Student: The target is an XRE family transcriptional regulator from Chlamydiota, possibly a single domain of it.

Target sequence: MAKKDERRKNPILIEFAKKVRSRRYELGLTQEKLAEIAEFHVNFIGGIERATRNPSLISIVKLASALKINLRDLIPFK

Starting antibody Fv: VH: QVQLQQSGDDLVKPGASVKLSCKASGYTFSIYNLDWIKQRPGQGLEWIGRIVLVLDLIYYNEIFKGKATLTVDISSSTAYIQLSSLSSEDSAVYFCARLRILVAAFDYWGQGTSVTVSS VL: DIQMTQSPASLSASVGETVTITCRTSGDEDSLVAWYQQKQGKSPQLLVYNTDDLADGVPSRFSGSGSVTQYTLKISSLQPEDFGNYYCQHFGPGSLTFGGGTKVEIK

The predicted pose of the binder on its target:
């Protein structure tokens, strides 16, 4: 994994990253296995969990399905 | 209200087996993970394993493979741990604990069951 | 396997003092770390999750921080009810490790 960028990251992506990682760990999945289930390249999952990617709505829906969780639970709220 | 009610304490002989229960109430049992944790007297916490209900999978700490067997009865919202070939090292308090969804931490714990292996 | 080294094993402090408990991991990436308080003869209770998120009902004098290999629980302005044992927890995919614990005693 690349060293954390000192530039300010979007807080919404940071919170989303925490939720995705937490759920993936709860299910006992590697990033590779989650990528397989959700039909993504593993680099996409890595980017999500590092908060360096802004996923599309369709991608978020696919992630929620693969993580066996309601979409609304993955969406960070303020 | 979420509650994890564990079975009563046991005094058992070396070489025997014991099966402990953890009955869940107050939440949708089938969507949460439930883990077992060991604590020997005056010692720290030791993770035994996890029941991942949405995937019908069980993960074990390697040091407990062959010692502990985790099972679940969804219809009664009850998780079980069976400990085999008991020795003095198995004398401990055994906790069940619920993983909170999207938190990666235990938000509710059972009261603990003390297992004492007599000499 | 990820190893967790929690320090100190024990500390003595007076009411009103600030204390810090540290956990170090052998991993090379950010971890999901939680902190628990356990009173004698009781079940552990969650204080902090995801490194720095405070659990519901936990007083704001508790705070968590850290990244990668070092994680810290800070208890500001200790109160009588804060004396007890504290454990960190590293959460991995299909795995979980507790730190060895820290006993916080009244001086």
């Amino acid at each position: 994994m690349a060293k954390k960028d000192e530039r300010r990251k979007n807080p919404i992506l940071i919170e989303f990253a925490k939720k995705v990682r937490s759920r993936r760990y709860e299910l006992g999945l590697t990033q590779e296995k989650l990528a397989e289930i959700a039909e993504f390249h593993v680099n996409f999952i890595g980017g999500i969990e590092r908060a360096t990617r802004n996923p599309s709505l369709i991608s978020i829906v696919k992630l929620a399905s693969a993580l066996k969780i309601n979409l609304r639970d993955l969406i960070p709220f303020k | 209200q979420v509650q994890l009610q564990q079975s009563g304490d046991d005094l058992v002989k070396p070489g025997a087996s014991v099966k402990l229960s953890c009955k869940a109430s107050g939440y949708t049992f089938s969507i949460y993970n439930l883990d077992w944790i060991k604590q020997r007297p005056g010692q720290g916490l030791e993770w035994i394993g996890r029941i991942v209900l949405v995937l019908d999978l069980i993960y074990y700490n390697e040091i407990f493979k062959g010692k502990a067997t985790l099972t679940v009865d969804i219809s009664s919202s009850t998780a079980y741990i069976q400990l085999s070939s008991l020795s003095s090292e198995d004398s401990a308090v055994y906790f069940c604990a619920r993983l909170r969804i999207l938190v990666a931490a235990f938000d509710y714990w059972g009261q603990g069951t003390s297992v004492t292996v007599s000499s | 396997d990820i190893q967790m080294t929690q320090s100190p094993a024990s500390l003595s402090a007076s009411v009103g003092e600030t204390v810090t408990i540290t956990c170090r991991t052998s991993g090379d990436e950010d971890s999901l770390v939680a902190w628990y308080q356990q009173k004698q003869g009781k079940s552990p209770q969650l204080l902090v999750y995801n490194t720095d998120d405070l659990a519901d009902g936990v007083p704001s004098r508790f705070s968590g921080s850290g990244s990668v290999t070092q994680y810290t629980l800070k208890i500001s302005s200790l109160q009588p009810e804060d004396f007890g044992n504290y454990y960190c927890q590293h959460f991995g995919p299909g795995s979980l490790t507790f730190g060895g614990g820290t006993k916080v005693e009244i001086k």

Tutor: All the structures and binding effects we discuss are computed, not measured.

Student: Numbering each chain sequentially, heavy Val54 in CDR-H2 rests against target Lys68. If I introduce V54E, does predicted binding go down?

Tutor: Yes, it drops sharply, and no reliable pose emerges. Glutamate might seem a natural partner for lysine, but valine's nonpolar contact may matter more.

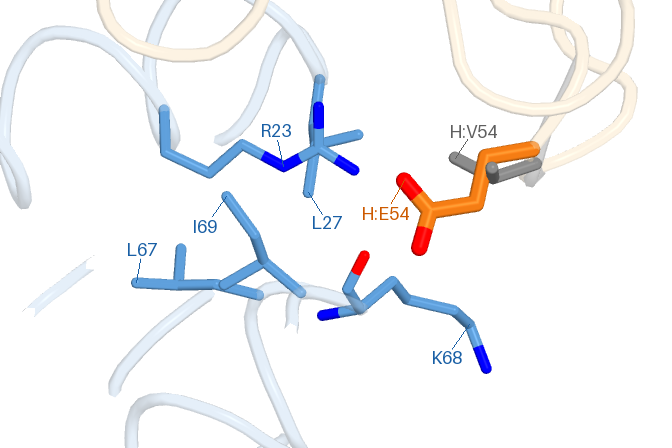
Heavy V54E overlaid on the parent's pose near target Leu27 and Lys68, with the old side chain gray, the new one orange and target residues blue. Here and below, any dashes link polar atoms that lie close in one sampled model; some don't hold up in repeat predictions, and the text doesn't count them.

Student: Heavy Val103 in CDR-H3 hydrogen-bonds through its backbone to target Glu26. Does V103F reduce affinity?

Tutor: No, predicted affinity increases, and V103F enters the parent sequence. Phenylalanine keeps that bond and adds no target contact, so the contacts don't explain the gain.

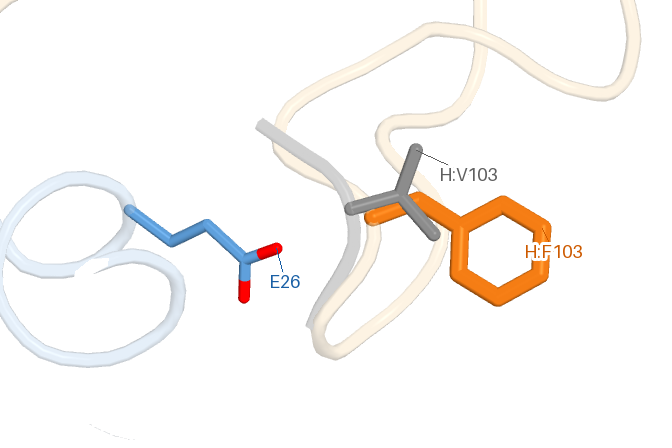
Heavy V103F with target Glu26.

Student: Heavy Leu102 lies against target Lys19, Arg23, Ile69 and Asp73, and its backbone bonds to Glu26. Could L102E cost the binder some grip?

Tutor: Yes, the modelled grip loosens greatly, leaving no trustworthy pose. Despite the basic residues nearby, an acid may be unwelcome so close to target Asp73 and Glu26.

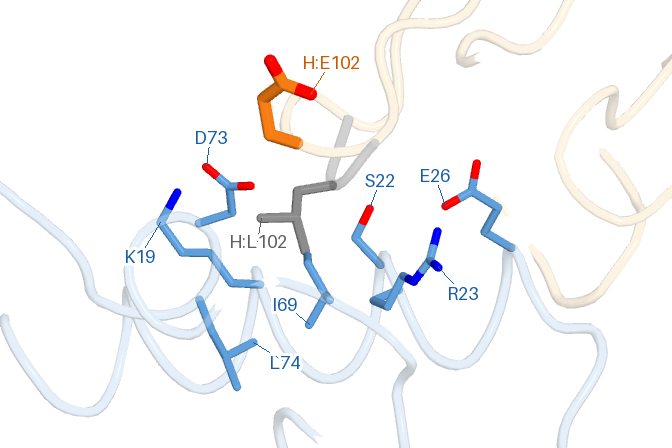
Heavy L102E among target Lys19, Arg23, Glu26, Ile69 and Asp73.

Student: Heavy Leu55 in CDR-H2 touches target Leu27 and Lys68. Would the binder do better or worse after L55K?

Tutor: Worse, by prediction. Lysine still touches target Leu27 and bonds to its backbone, but leaves Lys68, perhaps through charge repulsion. Heavy Phe103 and Ala104 also lose their backbone bonds to target Glu26, though Ala104 gains one to Ser22.

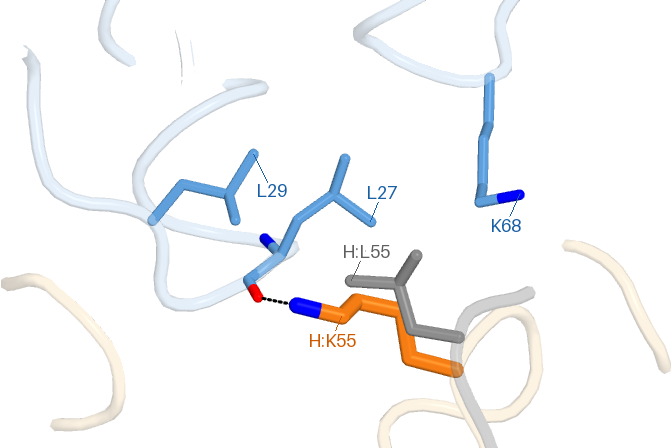
Heavy L55K near target Leu27 and Lys68.

Student: Light Gly94 in CDR-L3 shares a backbone hydrogen bond with target Tyr25. If I combine light G94V with heavy L102Y, at the site beside target Arg23 and Asp73, does binding go down?

Tutor: Yes, it is predicted to drop. The tyrosine keeps leucine's contacts and adds hydrogen bonds to target Ser22, Asp73 and Leu74. But the valine loses the Tyr25 bond and only grazes target Gly28, which light Pro93 no longer touches. Either mutation could be responsible.

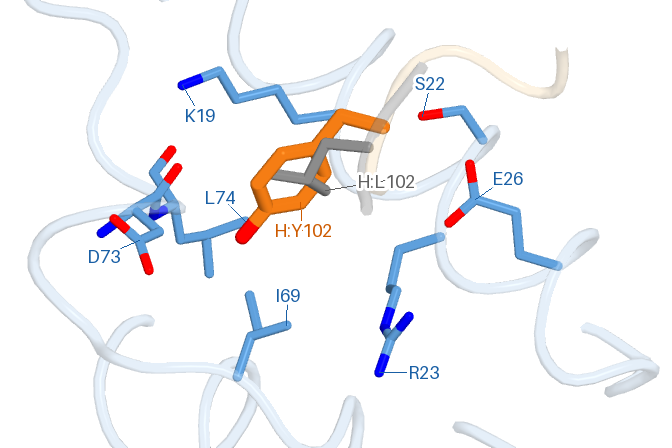
Heavy L102Y among target Ser22, Arg23, Asp73 and Leu74.

Student: Heavy Asn33 in CDR-H1 bonds to the backbone of target Glu26. Does N33F reduce affinity when paired with heavy L102N, replacing that same leucine?

Tutor: Yes, computed affinity decreases. Phenylalanine leans on target Glu26 and Leu27 without the bond, and heavy Val52 loses Leu27. Heavy Asn102 adds bonds to target Ser22 and Asp73 but gives up Arg23 and Ile69. The two effects can't be separated.

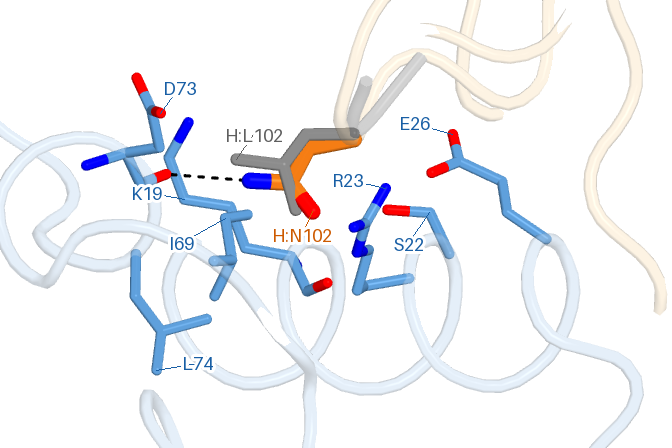
Heavy L102N near target Lys19, Ser22, Glu26 and Asp73.

Student: Heavy Ile101 in CDR-H3 sits against target Ile69. Could I101Y weaken the grip?

Tutor: Yes, the predicted grip loosens. Tyrosine keeps Ile69, reaches target Arg23 and bonds to Asp73, but light Pro93 loses target Gly28. The larger ring may shift how the antibody sits.

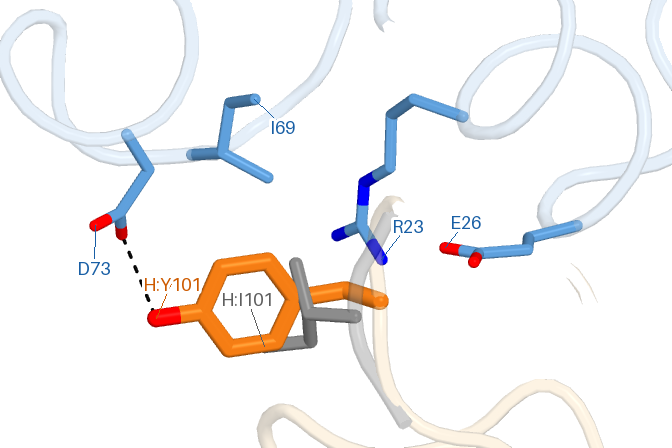
Heavy I101Y near target Arg23, Ile69 and Asp73.

Student: Light Asp53 in CDR-L2 forms a salt bridge with target Lys18 but lies near Glu15. Is binding better or worse with light D53N plus heavy L102G, which removes the side chain touching target Lys19, Arg23, Ile69 and Asp73?

Tutor: Better, in the prediction, so both join the parent sequence. Asparagine hydrogen-bonds to target Glu15 and Lys18, while glycine keeps only the backbone bond to Glu26. Heavy Ala104 now touches target Ser22 and light Asn50 touches Lys18, although light Asp52 comes near Glu15. Reduced repulsion or a closer fit could help, but neither mutation can be credited alone.

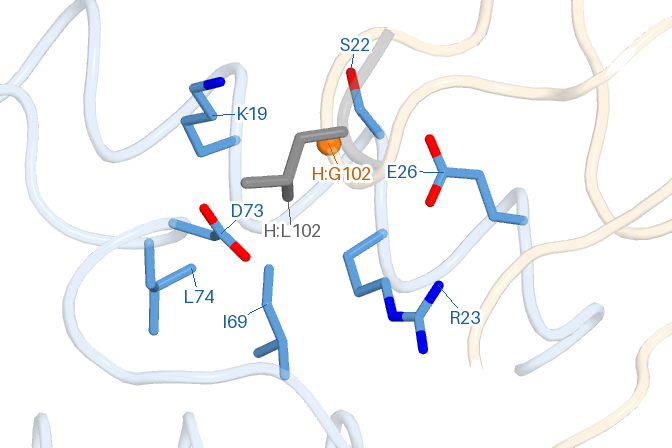
Heavy L102G near target Lys19, Arg23, Glu26 and Asp73.

Student: Back to heavy Asn33 and its bond to target Glu26. If I introduce N33Y alone, does binding go down?

Tutor: Yes, predicted binding falls steeply. Tyrosine touches Glu26 without that bond. Heavy Val52 loses target Leu27, and heavy Tyr59 loses its Leu27 bond and Gly28 contact. A ring here probably pushes CDR-H2 away.

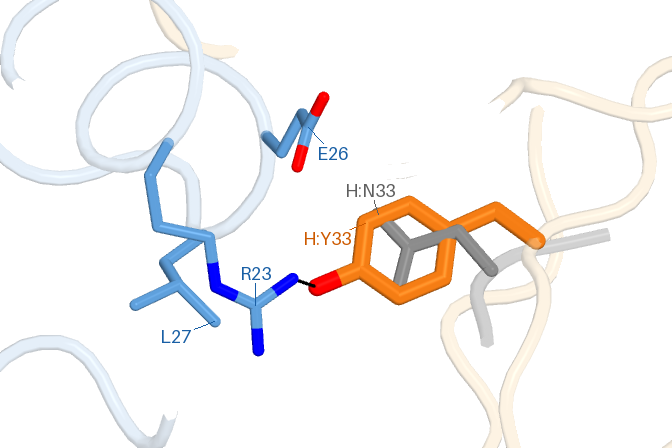
Heavy N33Y beside target Glu26 and Leu27.

Student: Does heavy L55Y, replacing the leucine against target Leu27 and Lys68, reduce affinity?

Tutor: Yes, modelled affinity decreases, although tyrosine keeps both contacts and bonds to the backbone of target Ala66. The contacts offer no clear reason; leucine may simply fit best.

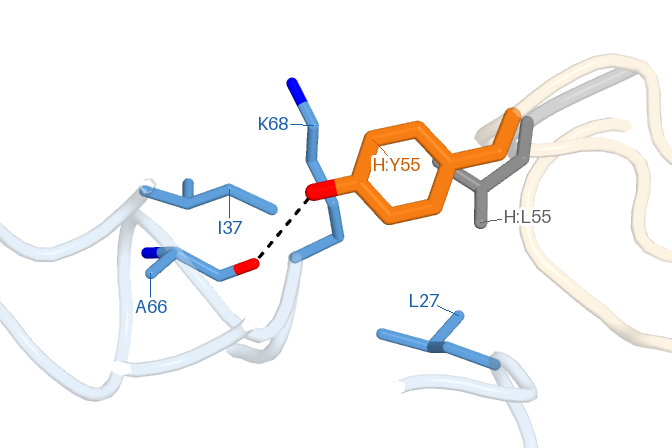
Heavy L55Y near target Leu27, Ala66 and Lys68.

Student: Heavy Gly102 bonds to target Glu26, and light Gly92 in CDR-L3 brushes target Tyr25. Could heavy G102D with light G92Y cost some grip?

Tutor: Yes, the computed grip loosens drastically, with no dependable pose. That echoes the earlier acid at heavy 102, but the tyrosine could also crowd the interface.

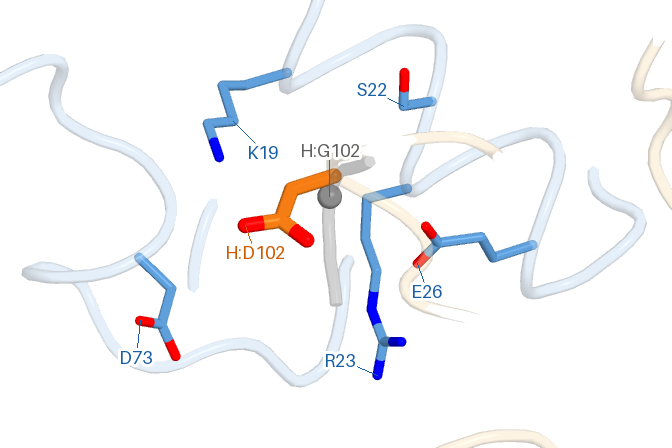
Heavy G102D overlaid on the parent's pose near target Arg23, Glu26 and Asp73.

Student: Light Phe91 in CDR-L3 presses against target Tyr25 and Glu26. Would binding be better or worse after F91A?

Tutor: Better, as modelled, and the parent sequence takes F91A. Alanine scarcely reaches Tyr25, while light Leu32 gains contact with target Lys18. Removing the ring may let the light chain settle against that helix.

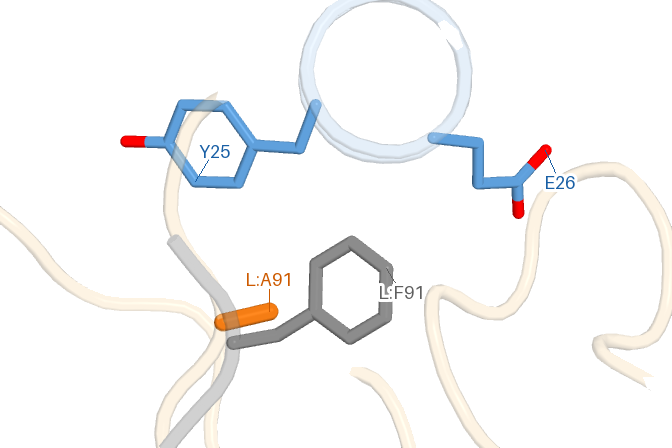
Light F91A beside target Tyr25 and Glu26.

Student: Heavy Ser30 in CDR-H1 has no lasting target contact. If I introduce S30T, does binding go down?

Tutor: No, it is predicted to hold steady. Threonine makes no stable contact either, and the parent sequence keeps serine.

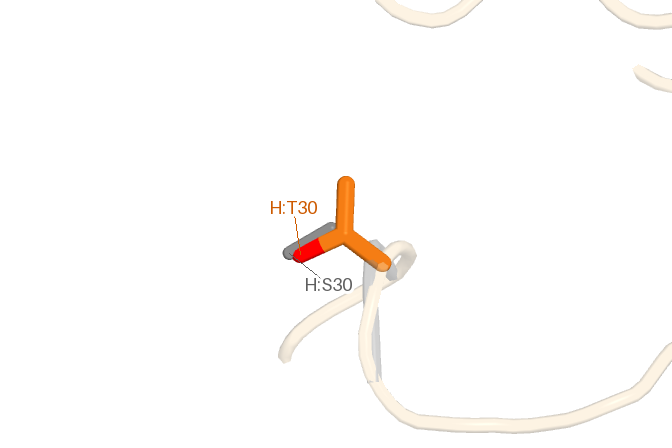
Heavy S30T, with no target residue near enough to draw.

Student: Light Glu29 in CDR-L1 also lacks a consistent contact. Does E29K reduce affinity?

Tutor: No, predicted affinity stays about level, so glutamate remains. Lysine finds no steady partner, which may be why the charge reversal matters little, although light Leu32 loses target Tyr25.

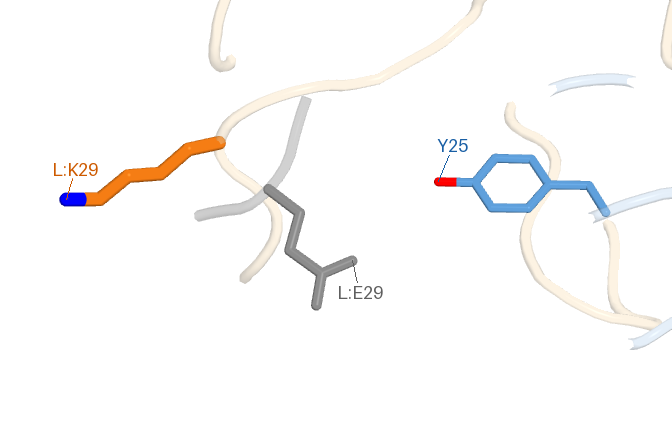
Light E29K with target Tyr25.

Student: Could heavy N33S, replacing the asparagine bonded to target Glu26, weaken the grip?

Tutor: No, the modelled grip stays much as before, and asparagine is retained. Serine only skims Glu26, suggesting that the bond is dispensable and that bulk was tyrosine's problem.

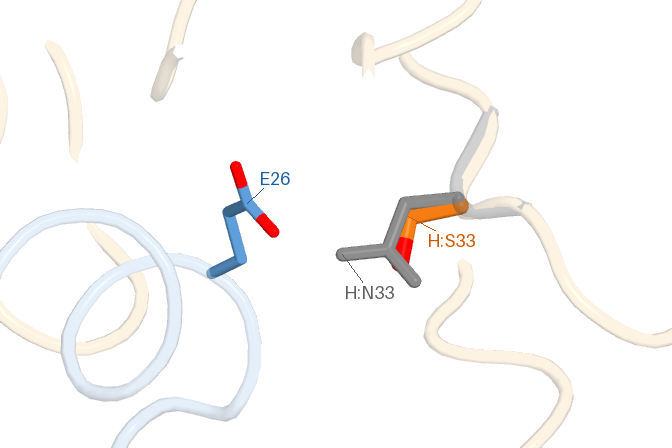
Heavy N33S beside target Glu26.

Student: Which design comes out best overall?

Tutor: The one carrying heavy L102G and V103F with light D53N and F91A. It is predicted to bind far better than the start, with a confidently modelled interface.

Final sequence: VH: QVQLQQSGDDLVKPGASVKLSCKASGYTFSIYNLDWIKQRPGQGLEWIGRIVLVLDLIYYNEIFKGKATLTVDISSSTAYIQLSSLSSEDSAVYFCARLRIGFAAFDYWGQGTSVTVSS VL: DIQMTQSPASLSASVGETVTITCRTSGDEDSLVAWYQQKQGKSPQLLVYNTDNLADGVPSRFSGSGSVTQYTLKISSLQPEDFGNYYCQHAGPGSLTFGGGTKVEIK

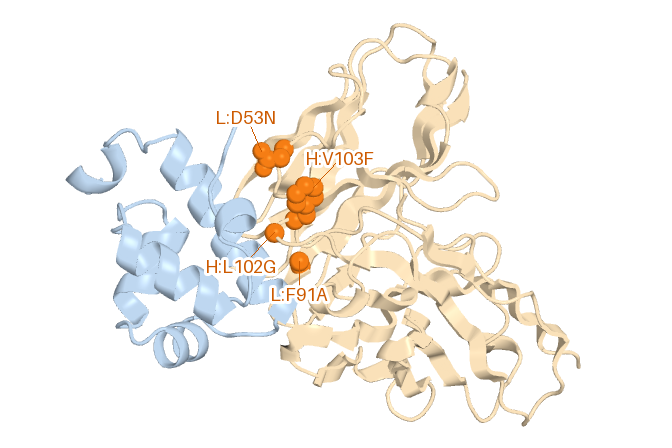
The final complex, with the target pale blue, the binder pale orange and side chains that differ from the start as orange spheres.

Student: What does this target want from a binder?

Tutor: The predictions favor a close fit around target Glu26, held by the backbone of heavy 102 to 104, with glycine at 102, phenylalanine at 103 and a small neighbor at heavy 33. They favor aliphatic side chains at heavy 52, 54, 55 and 101 against target Leu27, Lys68 and Ile69, with heavy Tyr59 at Leu27 and Gly28.

On the light chain, the favored design lays Leu32 along the target helix from Lys18 to Tyr25. It puts neutral, polar Asn53 by target Glu15 and Lys18, and small Ala91, Pro93 and Gly94 around Tyr25.

They disfavor acids at heavy 54 and 102, lysine at heavy 55, and tyrosine at heavy 33, 55 and 101. Extra contacts often accompany weaker predicted binding here, so consider trimming a side chain before enlarging it.